A nanobody against a helix-turn-helix domain

The surface this nanobody covers takes in the target's N-terminal tail, one face of its first helix and the loops near its C-terminus, where hydrophobic side chains lie among charged ones. The target is an HTH domain protein from the Terrabacteria group.

Target sequence: MNVGLNKTEKKVIELLIENPSMTSIELSEKIGVTKRTIERAFKSLQEKEMIERIGSKRDVNWIVAR

Starting nanobody: QVQLVESGGGLVQAGGSLRLSCAVSGRTDSIKVAGWFRQAPGKEREFVAGIIWIADFTYVADSAKGRFTISRDNAKNSVYLQMDSLKPEDTALYYCAAITRKLLTGMKQPSAYDYWGQGTQVTVSS

Computed backbone of the complex, before any changes:
């Protein structure tokens, strides 16, 4: 089964592969979108079981599940 | 649980091409990421390329970008590494590996991979 990824989601995954420690603020600045847009991408990726939060803070490393 | 068998290595002249194959068997429904790594004598294992299994998302290391392409054949449970414009510096033992855990952002780290093939030798002569 192929899970669709939008443009922002692909950029988020790519940047996290390059640097797993990037915060949502850093991602928003690097991609050129609002922090709100990054948080929607995280929520979407979590709902698709592509990422899972490690630890208690939003800015920790992400694991893509599925 | 998961077995990985590489093939397609060999001796090739600089500027040439090779296509590596990785046959995947066993619990293939558990695979999250497949990747290619390489190791030259005396060096650490180096990430070459990876693919997120269900999203058909690929990522290629800077040293191989534009020259190597990773792909997957869903029907055959196989992963390929097309290597073009080969250089003597590409000489290494090439490994196929899989992540079955939830560590997709660890795609570049060997420690994230829980299954490994035995490797196939690629030798590029000048």

All structures and outcomes here are computed, and none is measured. Numbering runs sequentially along each chain, without an antibody scheme. Each step makes replacements in the parent, the best design so far. Replaced residues always belong to the binder, and the residues they touch belong to the target.

Q: In CDR2, Ile54 packs on the target's Val3 and Met50 and forms a backbone hydrogen bond with Val3. In CDR3, Lys102 makes a salt bridge with Glu52. Would I54N/K102G likely compromise the binder's hold?

A: Unlikely; the hold is predicted to tighten, and this becomes the parent. Asn54 keeps the backbone bond, while Gly102 has no steady contact. The binder's Asp56 gains a salt bridge and a backbone hydrogen bond to the target's Lys10, and its Thr105 reaches Pro20. The loops may settle better, though neither replacement can be credited alone.

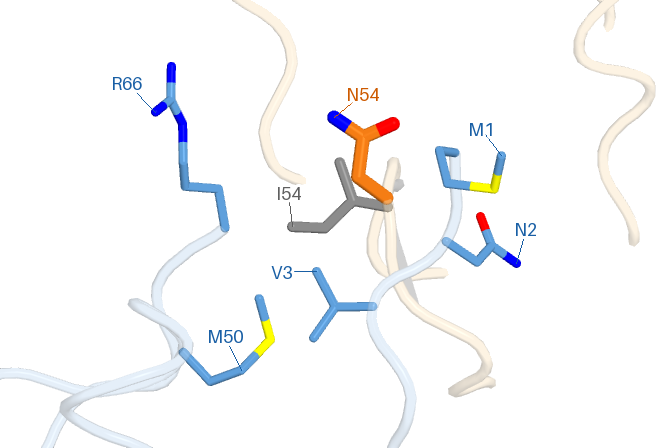
I54N near the target's Val3 and Met50, with the old side chain gray, the new one orange and target residues blue. Here and below, any dashes link polar atoms that lie close in one sampled model; the text goes by what most predictions agree on, which may be fewer bonds.

Q: Asn54 bonds to the target's Val3, while Leu104 packs on Val64 and Ala65 and pairs with Val64's backbone. What does N54P/L104I do to the interaction?

A: It loosens the predicted interaction greatly. Both new residues only graze the target, both backbone bonds vanish, and the binder's Asp56 releases Lys10. Proline has no amide hydrogen to donate and restricts the backbone, which may explain part of the loss.

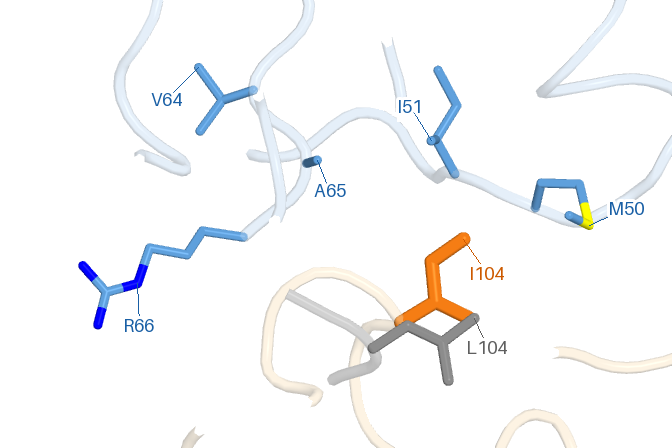
L104I beside the target's Met50, Ile51 and Val64.

Q: Assume A55S/L104M is introduced, where Ala55 packs on the target's Leu5 and Met50, and Leu104 on Val64 and Ala65. Is binding predicted to drop?

A: Yes, it is predicted to drop. Met104 keeps leucine's contacts and adds Arg66, but Ser55 merely brushes its neighbors, and the binder's Asp56 loses its backbone bond to Lys10. A hydroxyl may sit poorly against this hydrophobic patch.

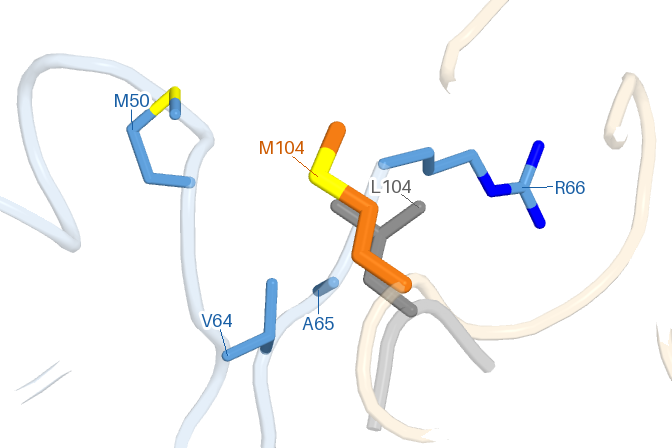
L104M near the target's Val64, Ala65 and Arg66.

Q: Tyr59 lies on the target's Glu14, Ile17 and Glu18, hydrogen bonding to Glu18, and Ala55 rests on Leu5 and Met50. Should the A55S/Y59F variant bind worse than the parent?

A: Yes, it is expected to bind worse. Phe59 still packs on Ile17 and Glu18 but lacks the hydroxyl for the hydrogen bond. Ser55 trades packing for a backbone bond to Asn2, and the binder's Asp56 again loses its backbone bond to Lys10. Either replacement could be responsible.

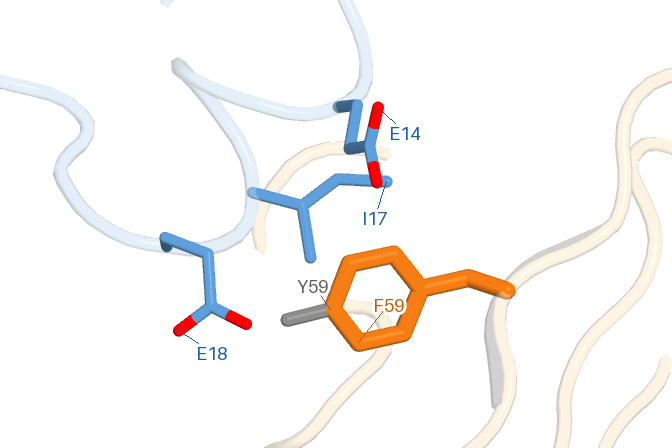
Y59F against the target's Glu14, Ile17 and Glu18.

Q: Leu103 packs on the target's Ile54 and Ile63, and Lys108 on Ile17. Would L103A/K108P likely weaken the hold?

A: Unlikely; the predicted hold stays about the same, and the parent is kept. Ala103 still touches Ile63, and Pro108 still touches Ile17. Neither leucine's bulk nor lysine's charge appears essential here.

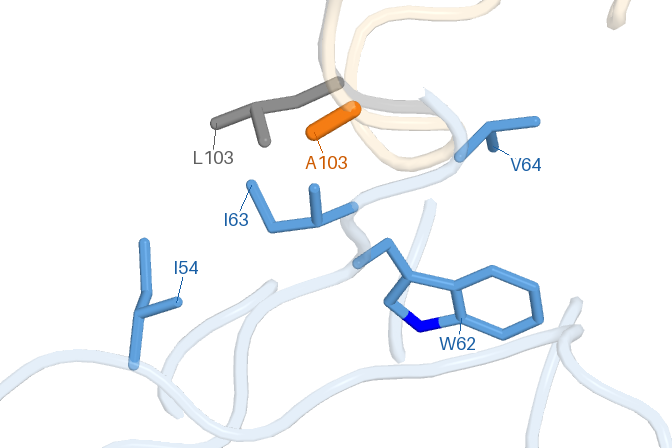
L103A beside the target's Ile54 and Ile63.

Q: Phe57 spreads across Lys10, Ile13, Glu14 and Ile17 on the target's helix, while Thr105 touches Pro20 and Ile63. What does F57L/T105L do to the interaction?

A: It loosens the modelled interaction. Leu105 finds Leu16, Pro20 and Val64, but Leu57 reaches only Lys10 and Ile13, and the binder's Asp56 lets go of Lys10. Leucine probably cannot cover the helix as a broad, flat ring does.

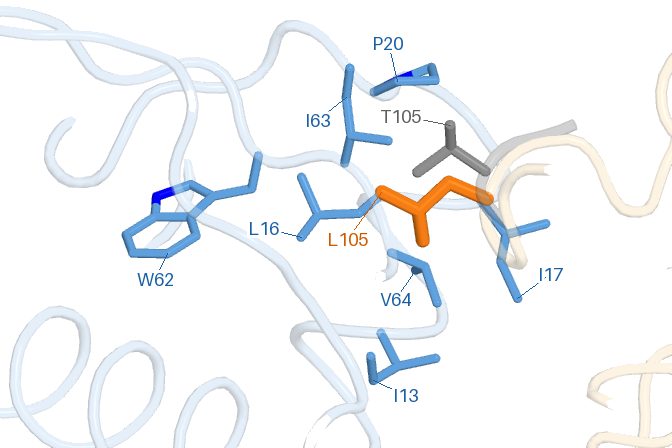
T105L near the target's Leu16, Pro20 and Val64.

Q: Suppose L103I/T105S is introduced, with Leu103 starting on the target's Ile54 and Ile63, and Thr105 on Pro20 and Ile63. Is binding predicted to fall?

A: No, it is predicted to stay about level, so the parent stands. Ile103 retains Ile63, while Ser105 keeps threonine's partners and adds a backbone bond with Val64. The binder's Ala55 slips off Met50, and these small shifts may cancel.

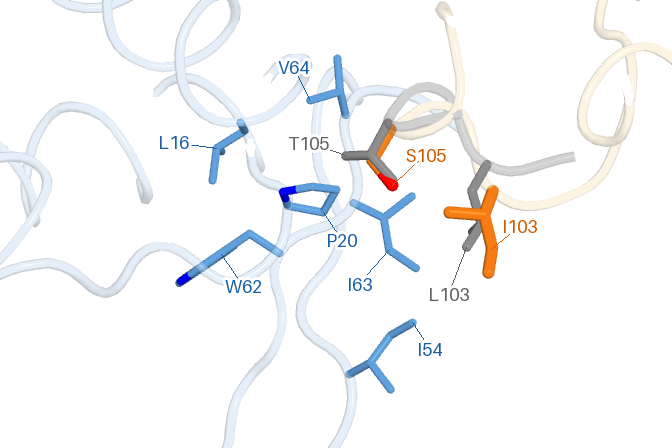
T105S and L103I near the target's Pro20, Ile63 and Val64.

Q: Leu103 lies against the target's Ile54 and Ile63, and Gly106 has no steady partner. Should L103S/G106A bind worse than the parent?

A: No, it is expected to bind better, and both replacements are carried forward. Ser103 packs on Val64, Ala106 makes no steady contact, and the binder's Thr105 leaves Pro20. The binder's Leu104 now lies on Met50 and its Thr105 on Leu16. The contacts do not readily explain the gain, although alanine may help by stiffening the loop.

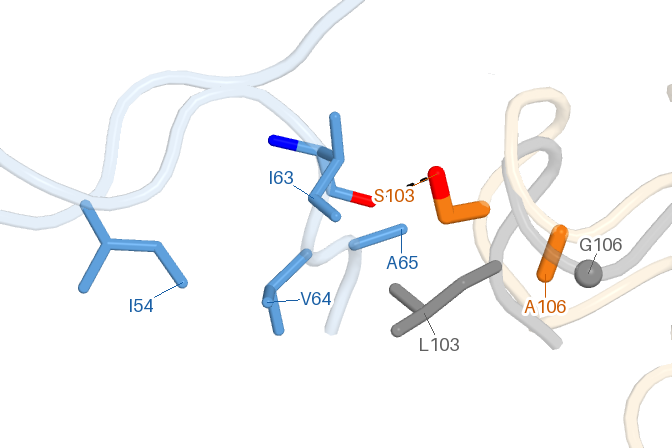
L103S and G106A near the target's Ile63 and Val64.

Q: Asn54 pairs with the target's Val3, Ala55 packs on Leu5 and Met50, and Ser103 touches Val64. Would N54R/A55L/S103F likely compromise the hold?

A: Yes, the predicted hold is much weaker. Arg54 keeps the backbone bond, Leu55 adds Val3, and Phe103 spreads over the target's Ile54, Asn61, Trp62 and Ile63. Yet the binder's Asp56 loses its backbone bond to Lys10. The larger side chains may shift the loops out of place even as they add packing.

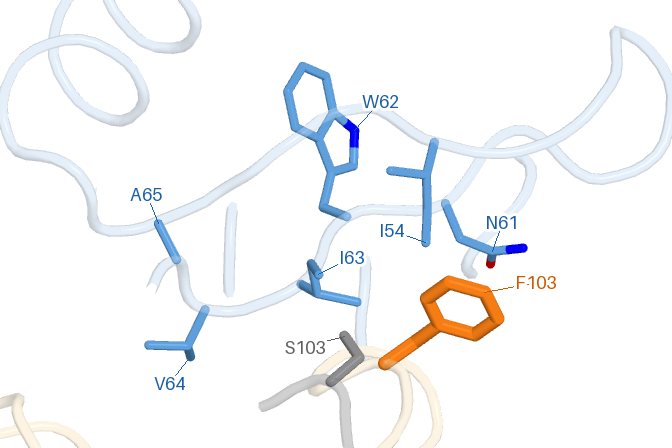
S103F among the target's Ile54, Asn61, Trp62 and Ile63.

Q: Asn54 bonds to the target's Val3, Leu104 packs on Met50, and Met107 on Ile17. What does N54D/L104M/M107F do to the interaction?

A: It loosens the computed interaction sharply. Asp54 and Phe107 keep the old partners, but Met104 moves to Val64. The binder's Ser103 loses Val64 and its Thr105 loses Leu16, suggesting that CDR3 is displaced, though by which replacement is unclear.

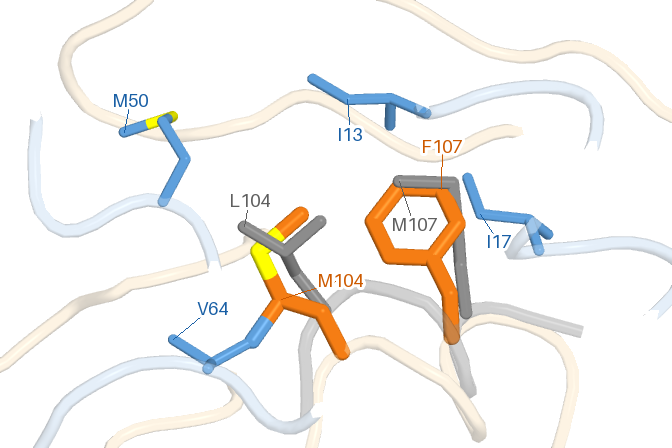
L104M and M107F near the target's Ile17, Met50 and Val64.

Q: Assume Y59F/L104D is introduced, where Tyr59 hydrogen bonds to the target's Glu18 and Leu104 packs on Met50. Is binding predicted to drop?

A: Yes, it is predicted to drop steeply. Phe59 keeps its packing without the hydrogen bond, Asp104 has no steady contact, and the binder's Asp62 comes close to the like-charged Glu18. A carboxylate is costly to strip of water, so it probably suits the surface at Met50 poorly.

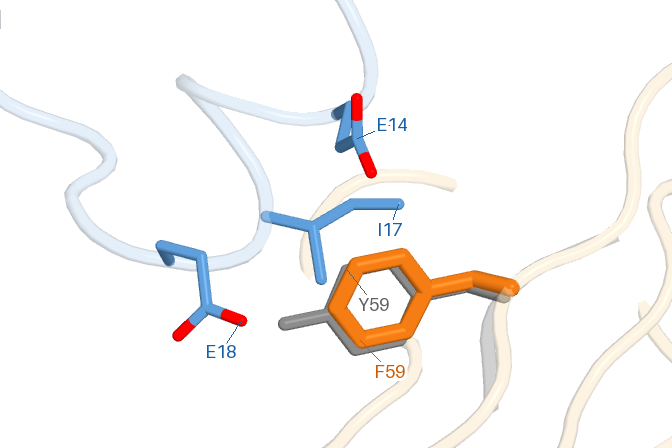
Y59F beside the target's Glu14, Ile17 and Glu18.

Q: Ile52 packs on the target's Ile13 and Met50, Phe57 covers the helix from Lys10 to Ile17, and Tyr59 bonds to Glu18. Should I52R/F57L/Y59F bind worse than the parent?

A: Yes, far worse by prediction. The variant finds no reliable placement on the target, so new contacts cannot be read. Putting a charge on a hydrophobic patch while removing a ring and a hydroxyl plausibly undermines CDR2.

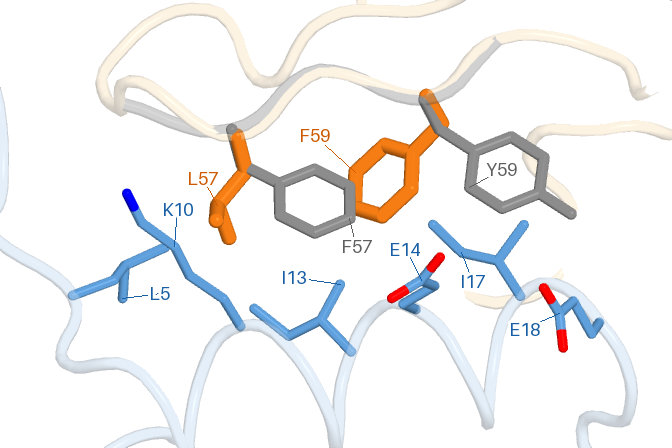
F57L and Y59F laid onto the parent's pose, beside the target's Lys10, Ile13, Glu14, Ile17 and Glu18.

Q: Leu104 touches the target's Met50, Thr105 touches Leu16, and Lys108 touches Ile17. Would L104V/T105V/K108R likely weaken the hold?

A: Unlikely; the predicted hold tightens, and this is the new parent. Val104 packs on Met50 and pairs with its backbone. Val105, with a methyl in place of threonine's hydroxyl, fits among Ile13, Leu16 and Ile63. Arg108 keeps Ile17 and hydrogen bonds to the backbone of Ile17 and Glu18. The binder's Lys32 and Gly102 also gain hydrogen bonds, to Glu49 and Glu52 respectively. Better hydrophobic fit and added bonds may both contribute.

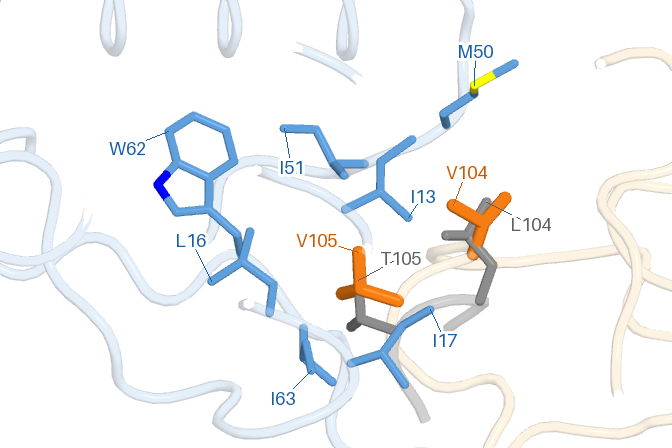
T105V and L104V among the target's Ile13, Leu16, Met50 and Ile63.

Q: Phe57 covers the target's helix, and Arg108 bonds to the backbone at Ile17 and Glu18. What does F57S/R108G do to the interaction?

A: It loosens the predicted interaction greatly. Ser57 and Gly108 hardly reach the target. The binder's Asp56 and Tyr59 lose their bonds to Lys10 and Glu18, and a new salt bridge from its Lys65 to Glu14 does not compensate. Such small residues probably leave the helix poorly covered.

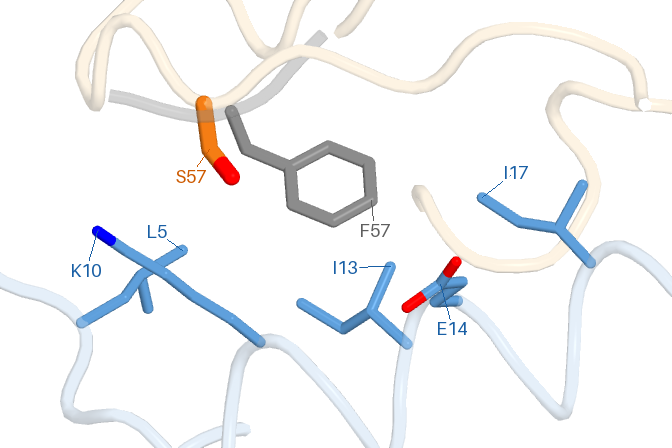
F57S near the target's Leu5, Lys10, Ile13 and Ile17.

Q: Asp56 holds the target's Lys10, Val105 packs on Ile13, Leu16 and Ile63, and Ala106 skims Ile63 and Val64. If D56Y/V105E/A106L is introduced, is binding predicted to fall?

A: Yes, it is predicted to fall a long way, and no dependable pose emerges. Tyrosine cannot make the salt bridge, and glutamate would bring a charge into a hydrophobic cluster. Both are plausible causes, and leucine's bulk may add to them.

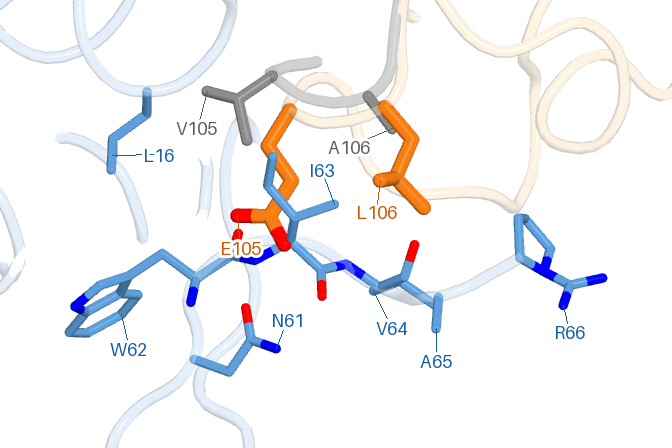
V105E and A106L laid onto the parent's pose, near the target's Leu16, Ile63 and Val64.

Q: Phe57 packs on the target's Lys10, Ile13, Glu14 and Ile17, while Ser111 only brushes Arg66. Should F57L/S111A bind worse than the parent?

A: Yes, it is expected to bind worse. Leu57 retains only Ile13 and Glu14, and the binder's Asp56 again loses Lys10. Ala111 is as peripheral as serine was, so the missing ring is the likelier cause.

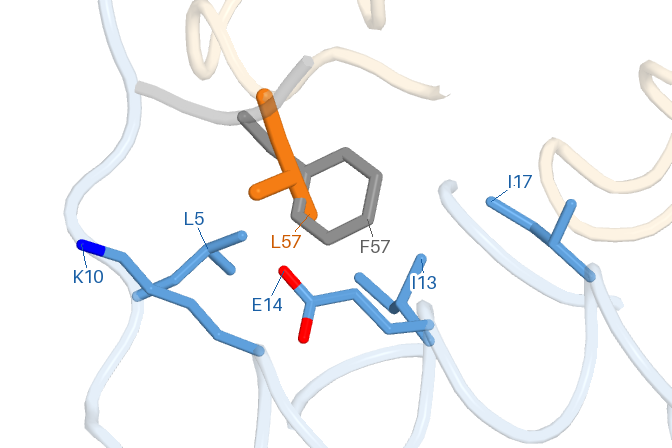
F57L against the target's Lys10, Ile13, Glu14 and Ile17.

Q: Asn54 packs on the target's Met1 and bonds to Val3, Met107 packs on Ile17, and Arg108 bonds to the backbone of Ile17 and Glu18. Would N54K/M107L/R108E likely compromise the hold?

A: Yes, the predicted hold weakens. Lys54 keeps Val3 but loses Met1, and the binder's Asp56 releases Lys10. Leu107 and Glu108 both touch Ile17, but arginine's hydrogen bonds are gone. Glutamate cannot donate them and may be repelled by the acidic end of the helix.

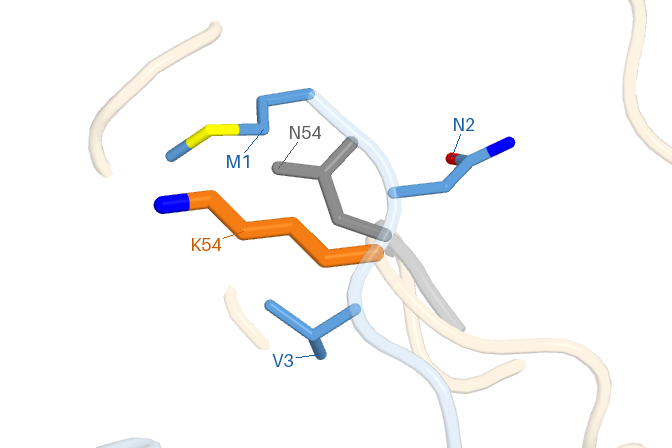
N54K beside the target's Met1, Asn2 and Val3.

The best design overall comes from the L104V/T105V/K108R step and also carries I54N, K102G, L103S and G106A. It is predicted to bind far better than the start, with a confidently modelled interface.

Final nanobody: QVQLVESGGGLVQAGGSLRLSCAVSGRTDSIKVAGWFRQAPGKEREFVAGIIWNADFTYVADSAKGRFTISRDNAKNSVYLQMDSLKPEDTALYYCAAITRGSVVAMRQPSAYDYWGQGTQVTVSS

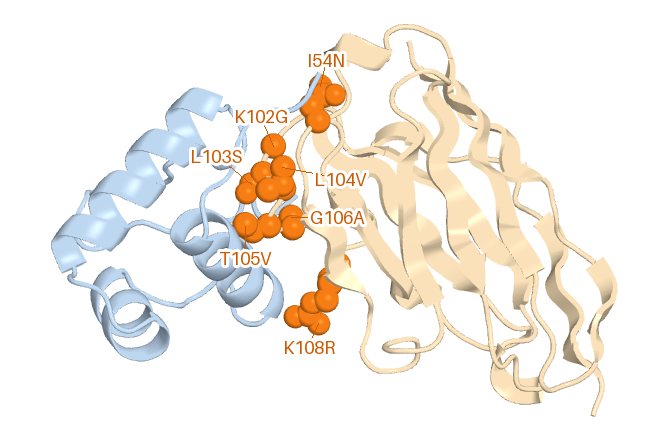
The final complex, with the target pale blue, the binder pale orange and side chains that differ from the start as orange spheres.

What does this target want from a binder? Along its first helix, the predictions favor an aromatic ring at binder position 57, Tyr59 with its hydroxyl on the target's Glu18, and Asp56 paired with the target's Lys10, a pairing disturbed in many weaker variants. Over the target's Ile13, Leu16, Ile17, Met50 and Ile63, they favor nonpolar side chains: the binder's Ile52, Val104, Val105 and Met107. At the edges, they favor the binder's Asn54 and Ala55 against the N-terminal tail, small residues at 102, 103 and 106, and Arg108 donating hydrogen bonds to the helix end.

The predictions disfavor charges at binder positions 52, 104 and 105, proline at 54, added bulk at 54, 55 and 103 together, and loss of the ring at 57 or the hydroxyl at 59. Since every replacement came with others, these preferences are inferences from combinations.